Biochemist: The target is a conserved archaeal protein, possibly a single domain of it, and the binder is a nanobody.

Target sequence: MVEAYLLILARKGRSIDLANKLMRMHWIKKLDLTQGEYDLIAEITAKNENKLVNIVHENIEKLGDVELISPLIVRY

Starting nanobody: QVQLVETGGGLVQAGGSLRLSCAASGNISSIFLMGWFRQAPGKQRELVAAINNGGVTMYADSVKGRFTISRDNTKGSVYLQMNSLKPEDTAVYYCAALLEDDPDPNNYYWGRGTQVTVSS

Here is the predicted structure of the unmutated complex.
Amino acid sequence: MVEAYLLILARKGRSIDLANKLMRMHWIKKLDLTQGEYDLIAEITAKNENKLVNIVHENIEKLGDVELISPLIVRY
Amino acid sequence: QVQLVETGGGLVQAGGSLRLSCAASGNISSIFLMGWFRQAPGKQRELVAAINNGGVTMYADSVKGRFTISRDNTKGSVYLQMNSLKPEDTAVYYCAALLEDDPDPNNYYWGRGTQVTVSS
């Protein structure tokens, strides 16, 4: 299992809509609404780093509500 | 369809606590997300907290550490424990739900609301 924190900037006015879509994803462990440079912080898990990259690119970045994602992979 | 009924609102002094309850009825097995929004007079309705059917939570920044959302999927109930209340928390609190199979993934079903008033 691999864990990551995703720093997410939503398109203007879309952060709640994006959060609702992310809350439907089974790999979400925690989601926080934030103030500042990013709108959301998501904690996610994946079976390996290849799956993690695929989640970011295929399941999140392709949503119409995303402006930017900065993934931070947890190192042990 | 689902119907949502809120209880537990009232008047409380700053620093106090309240616990809101929301009971769902109707097609409760299709509820994916339950949560709470609030609206103060002259302001837009804002998310307070939500919890999905897997127990994953999200909170507005202004309530983190003070409010706790919980859910009983068996009863179709959601709860909001509100501690360390501030006058800024004064609002009508609405229970809300998202259904799993709704064509619009952001189509909330709303309760009628319950008033929370925090006096200084």
């Amino acid at each position: 299992m691999v864990e990551a924190y995703l720093l997410i900037l939503a398109r203007k006015g879309r952060s709640i809509d994006l959060a609702n879509k992310l809350m439907r994803m089974h790999w979400i462990k925690k989601l926080d609404l934030t103030q500042g440079e990013y709108d959301l912080i998501a904690e996610i898990t994946a079976k390996n780093e290849n799956k993690l990259v695929n989640i970011v690119h295929e399941n999140i970045e392709k949503l119409g509500d995303v402006e930017l994602i900065s993934p931070l992979i947890v190192r042990y | 369809q689902v119907q949502l009924v809120e209880t537990g609102g009232g008047l409380v002094q700053a620093g106090g606590s309240l616990r809101l309850s929301c009971a769902a009825s109707g097609n409760i097995s299709s509820i994916f997300l339950m949560g709470w929004f609030r609206q103060a007079p002259g302001k837009q309705r804002e998310l307070v907290a939500a919890i999905n059917n897997g127990g994953v939570t999200m909170y507005a920044d202004s309530v983190k550490g003070r409010f706790t959302i919980s859910r009983d999927n068996t009863k179709g109930s959601v709860y909001l424990q509100m501690n360390s209340l501030k006058p800024e928390d004064t609002a009508v609190y609405y229970c809300a739900a998202l259904l799993e199979d709704d064509p619009d993934p952001n189509n909330y079903y709303w309760g009628r609301g319950t008033q929370v008033t925090v006096s200084s």

How does it sit?

Structural biologist: All structures and binding verdicts here come from calculation, not experiment. Numbering is sequential along each chain, rather than by an antibody scheme. The nanobody covers a target helix carrying Asn20, Met23 and Arg24, and a strand running from Lys29 to Leu33. CDR1 and CDR2 gather around Met23, CDR3 lies along the helix, and framework Lys64 forms a salt bridge with the target's Asp32.

Biochemist: Each change is in the nanobody and is compared with the best design so far. What about Leu33→Phe, in CDR1?

Structural biologist: The nanobody's Leu33 rests against the target's Met23. The change is predicted to be severely damaging. No reliable pose emerges, perhaps because the ring is too bulky here.

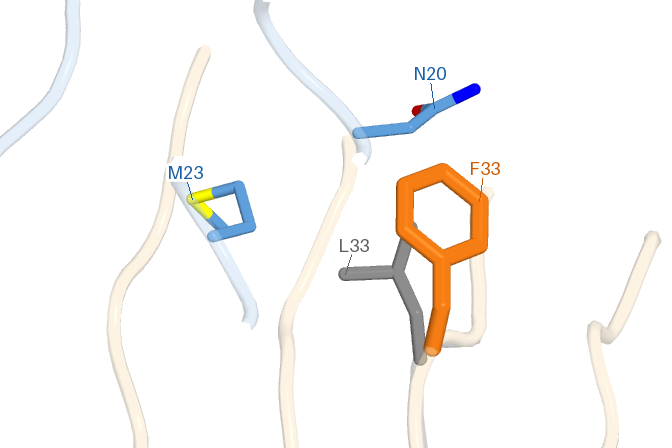
Leu33→Phe, overlaid on the earlier pose near target Asn20 and Met23, with the old side chain gray, the new one orange and target residues blue. Here and below, any dashes link polar atoms that lie close in one sampled model; the text follows the consensus of the predictions, so the two can differ.

Biochemist: And Tyr108→Phe, in CDR3?

Structural biologist: Tyr108 lies against the target's Asn20 and hydrogen-bonds to it. This variant is predicted to bind far more weakly. Its placement becomes uncertain, and since only the hydroxyl is removed, that bond probably matters.

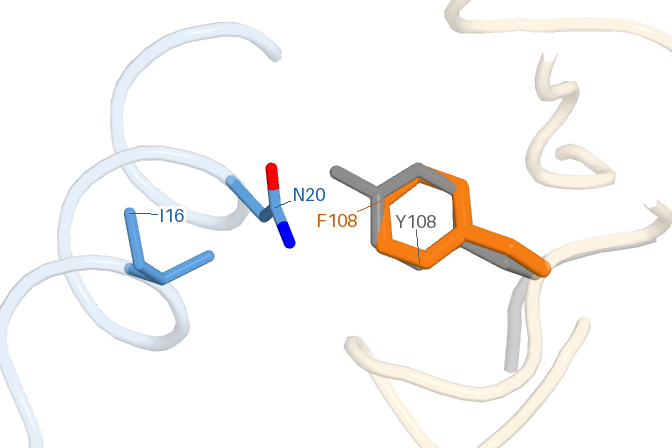
Tyr108→Phe beside target Ile16 and Asn20.

Biochemist: What does Val56→Gln do in CDR2?

Structural biologist: Val56 nestles among the target's Met23, Ile28 and Lys29. The swap is computed to be unfavorable. Glutamine keeps only Lys29, suggesting that a long polar side chain suits this greasy patch poorly.

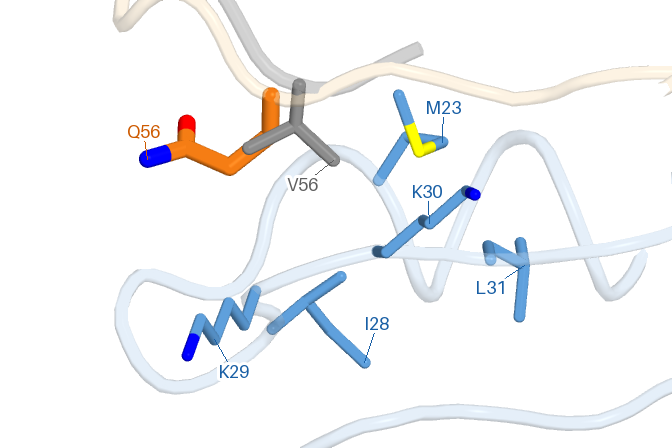
Val56→Gln with target Met23, Ile28, Lys29, Lys30 and Leu31.

Biochemist: How about Pro105→Arg, in CDR3?

Structural biologist: Pro105 touches the target's Lys21 and Arg24, and its backbone hydrogen-bonds to Arg24. Arginine is predicted to be very harmful. The complex has no dependable pose, plausibly because the new positive charge faces positive neighbors.

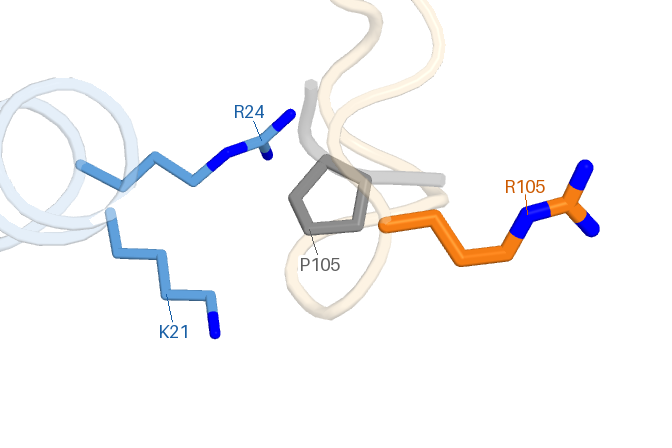
Pro105→Arg near target Lys21 and Arg24.

Biochemist: What happens with Tyr59→Lys, in CDR2?

Structural biologist: Tyr59 only grazes the target's Leu31 and Leu33. The variant is predicted to bind more tightly and becomes the best design so far. Lys59 forms backbone-to-backbone hydrogen bonds with both leucines, while the nanobody's Thr57 pairs likewise with Leu31 and its Asp61 with Leu33, though its Met58 leaves the target's Ala19. Lysine seems to help indirectly, letting the backbones align as in a beta sheet.

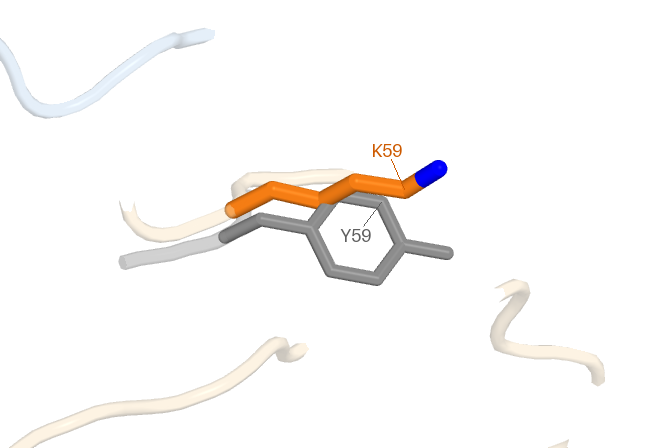
Tyr59→Lys, with no target residue near enough to draw.

Biochemist: With Lys59 in place, what about Leu33→Ala?

Structural biologist: The nanobody's Leu33 now just brushes the target's Asn20 and Met23. Alanine is computed to be strongly unfavorable. It makes no lasting contact, and although Met58 regains the target's Ala19, Val56 loses Met23 and Lys29, and Leu99 loses its backbone bond to Arg24. Leucine may brace the surrounding loops.

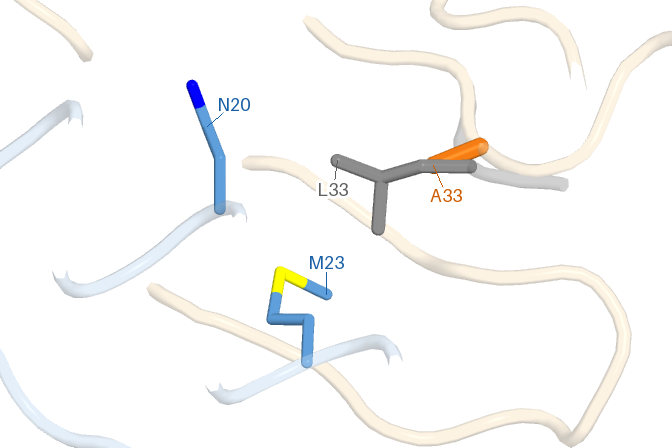
Leu33→Ala near target Asn20 and Met23.

Biochemist: And Val56→Leu?

Structural biologist: Val56 still touches the target's Met23, Ile28 and Lys29. Leucine is predicted to bind more weakly. It trades Lys29 for Lys30, while Met58 gains the target's Ala19 but loses its Leu33. The backbone bonds from Thr57 and Lys59 to the target's Leu31 also disappear, so a longer side chain may pry the strands apart.

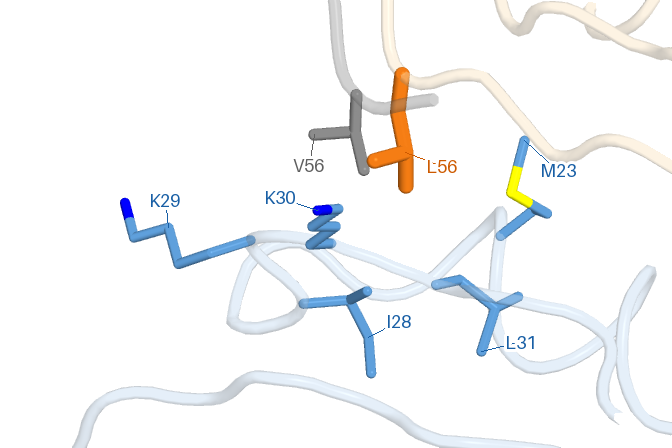
Val56→Leu with target Met23, Ile28, Lys29, Lys30 and Leu31.

Biochemist: What comes of Pro105→Phe?

Structural biologist: Here Pro105 leans on the target's Arg24 and bonds to it through the backbone. The change is predicted to be advantageous, and it is carried forward. Phe105 lies against Lys21 and Arg24, and its backbone now bonds to Asn20. Neighboring Asn106 loses its hold on the target's Asp17 and Asn20. An uncharged ring probably suits these long, positive side chains, offering packing and possibly cation–pi attraction.

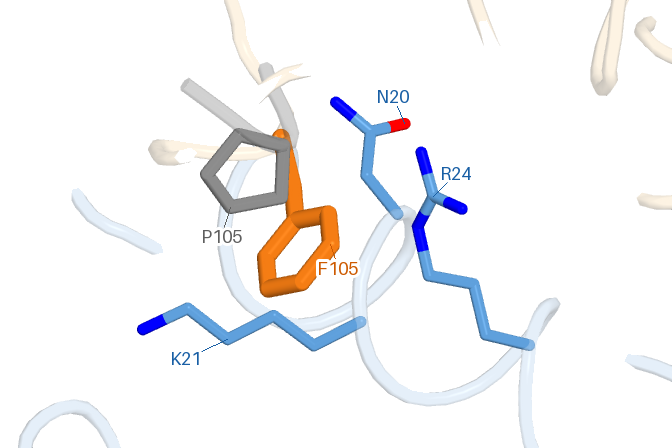
Pro105→Phe with target Asn20, Lys21 and Arg24.

Biochemist: On the design with Lys59 and Phe105, how does Phe32→Trp fare?

Structural biologist: Phe32, in CDR1, sits against the target's Met23 and Arg24. Tryptophan is predicted to be harmful. It keeps both contacts, but Leu99 loses its backbone bond to Arg24, so the larger ring may disturb CDR3.

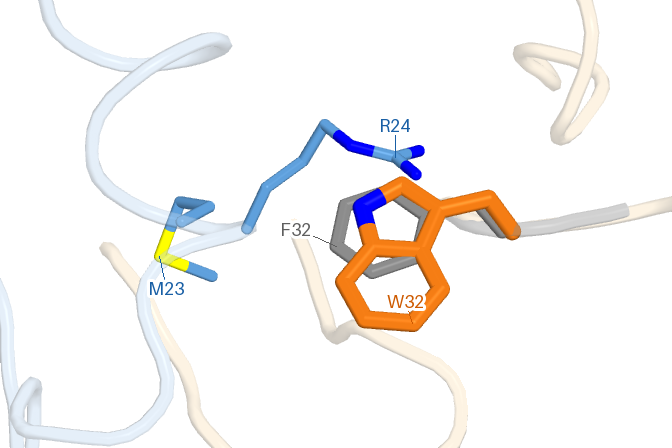
Phe32→Trp beside target Met23 and Arg24.

Biochemist: What about Asn52→Trp, in CDR2?

Structural biologist: Asn52 touches the target's Met23 and hydrogen-bonds to its backbone. Much weaker binding is predicted. No convincing pose remains, probably because the big ring can neither fit nor reproduce that bond.

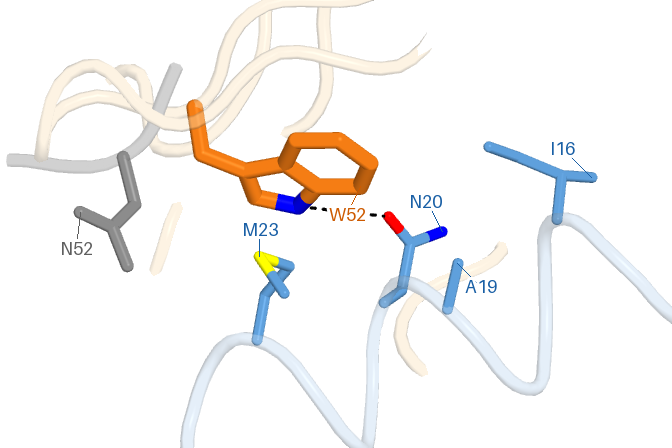
Asn52→Trp with target Ile16, Ala19, Asn20 and Met23.

Biochemist: And Tyr108→Asn?

Structural biologist: Tyr108 still hydrogen-bonds to the target's Asn20. Its replacement is computed to be highly unfavorable. The docking becomes unreliable. Asparagine is polar but short, so, taken with the phenylalanine result, this suggests a need for both reach and a hydrogen-bonding tip.

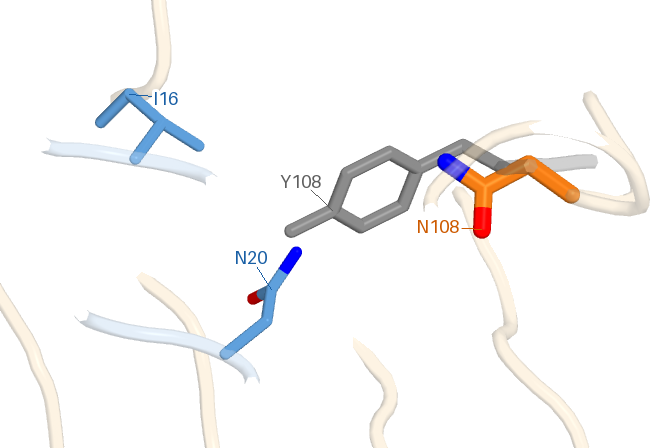
Tyr108→Asn near target Ile16 and Asn20.

Biochemist: What does Lys59→Tyr do?

Structural biologist: Lys59 pairs through its backbone with the target's Leu31 and Leu33. Restoring tyrosine is predicted to weaken binding. Only the Leu33 pairing survives at this position, and Val56 loses the target's Lys29, supporting the idea that lysine helps the strands align.

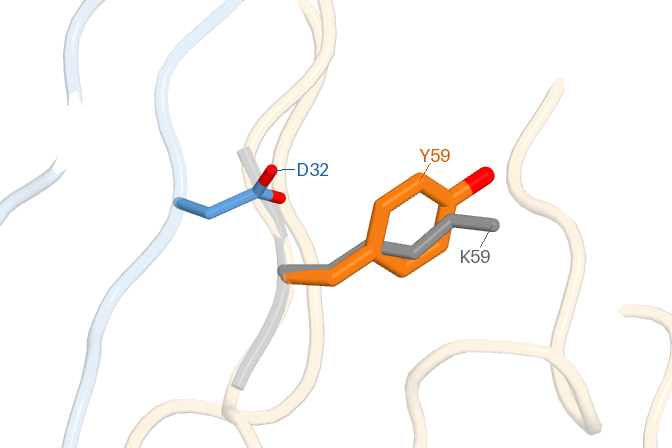
Lys59→Tyr near target Asp32.

Biochemist: How about Asn106→Asp, in CDR3?

Structural biologist: Asn106 now makes only glancing contact with the target's Asp17 and Asn20. The change is predicted to be damaging. Aspartate skims Asp17 alone, and their negative charges may repel.

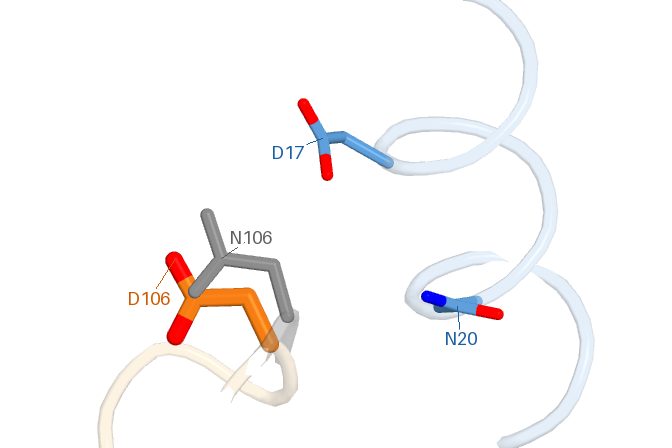
Asn106→Asp with target Asp17 and Asn20.

Biochemist: What happens with Asn52→Leu?

Structural biologist: Asn52 rests on the target's Met23 and bonds to its backbone. Leucine is predicted to be extremely harmful. No settled pose is found. Leucine is close to asparagine in size, so the missing polar group is a likelier cause than bulk.

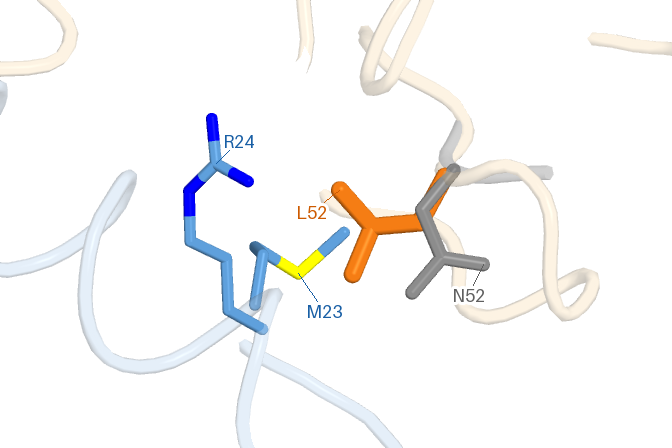
Asn52→Leu, overlaid on the earlier pose near target Met23 and Arg24.

Biochemist: And Phe32→Leu?

Structural biologist: Phe32 spans the target's Met23 and Arg24. This variant is predicted to bind more weakly. Leu32 reaches only Arg24, though the nanobody's Leu33 picks up Met23. Backbone bonds from Leu99 to the target's Arg24 and from Lys59 to its Leu31 are lost, while Lys64 is no longer near the like-charged target Lys30. With both larger and smaller replacements faring worse, phenylalanine appears to be the best fit tried.

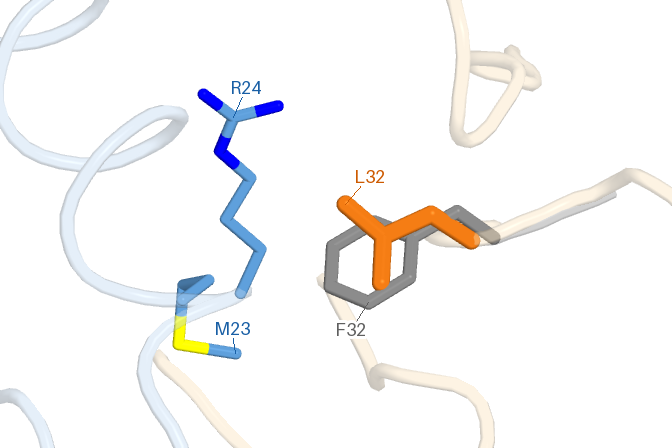
Phe32→Leu beside target Met23 and Arg24.

Biochemist: What about Thr57→Val, in CDR2?

Structural biologist: Thr57 pairs backbone to backbone with the target's Leu31. Valine is predicted to be helpful, giving a new best design so far. The same bond persists, so the contacts don't explain the gain. Valine's preference for strands might contribute.

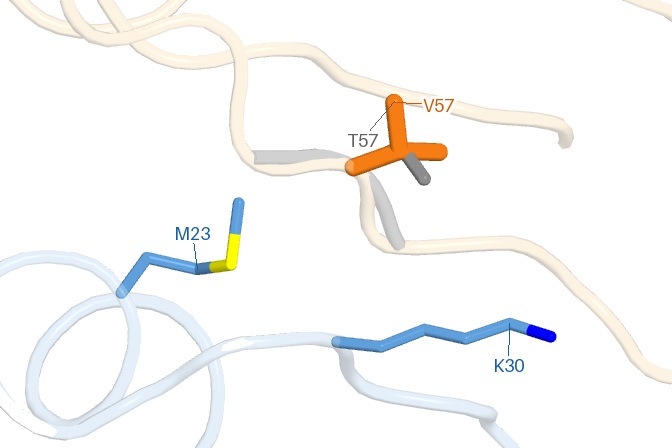
Thr57→Val near target Met23 and Lys30.

Biochemist: With Val57 present, what does Asn52→Leu do?

Structural biologist: Asn52 retains its contact and hydrogen bond with the target's Met23. This step, too, is computed to be strongly unfavorable. Again there is no trustworthy pose, reinforcing the likely importance of that bond.

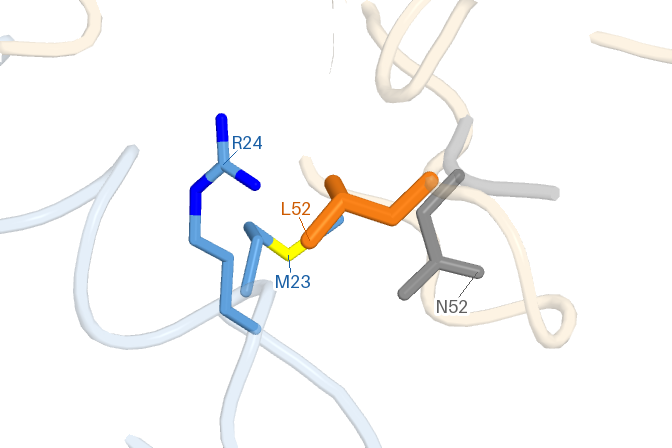
Asn52→Leu, overlaid on the earlier pose beside target Met23 and Arg24.

Biochemist: Which design comes out best overall?

Structural biologist: The one carrying Tyr59→Lys, Pro105→Phe and Thr57→Val. It is predicted to bind far more tightly than the start, and its interface is modelled with confidence.

Final nanobody: QVQLVETGGGLVQAGGSLRLSCAASGNISSIFLMGWFRQAPGKQRELVAAINNGGVVMKADSVKGRFTISRDNTKGSVYLQMNSLKPEDTAVYYCAALLEDDPDFNNYYWGRGTQVTVSS

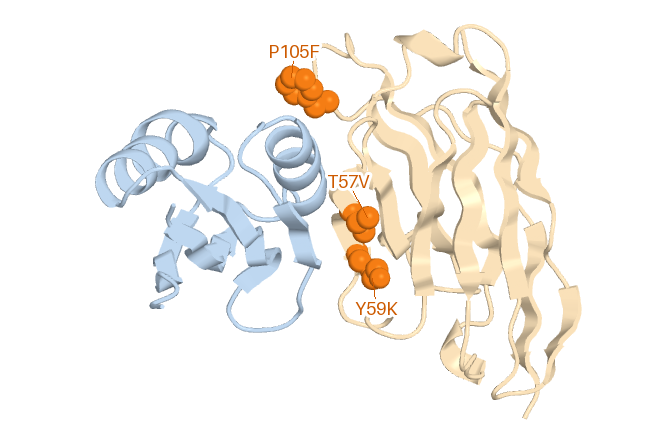
The final complex, with the target pale blue, the nanobody pale orange and the changed side chains as orange spheres.

Biochemist: So what does this target want from a binder?

Structural biologist: Around the target's Met23, the predictions favor closely sized side chains: the ring of Phe32, a medium hydrophobic Leu33, a compact Val56, and Asn52 with its polar group bonding to the target backbone.

Along the target's strand, they favor backbone pairing through the nanobody's Val57, Lys59 and Asp61. Met58 adds packing and Lys64 a salt bridge, though neither is varied here.

On the helix, they favor Tyr108's long reach and hydroxyl toward the target's Asn20, and an aromatic Phe105 against Lys21 and Arg24, with the backbones of Leu99 and Glu100 also holding Arg24.

They argue against positive charge at nanobody position 105, negative charge at 106, resizing the residues around the target's Met23, and giving up the hydrogen bonds of Asn52 or Tyr108.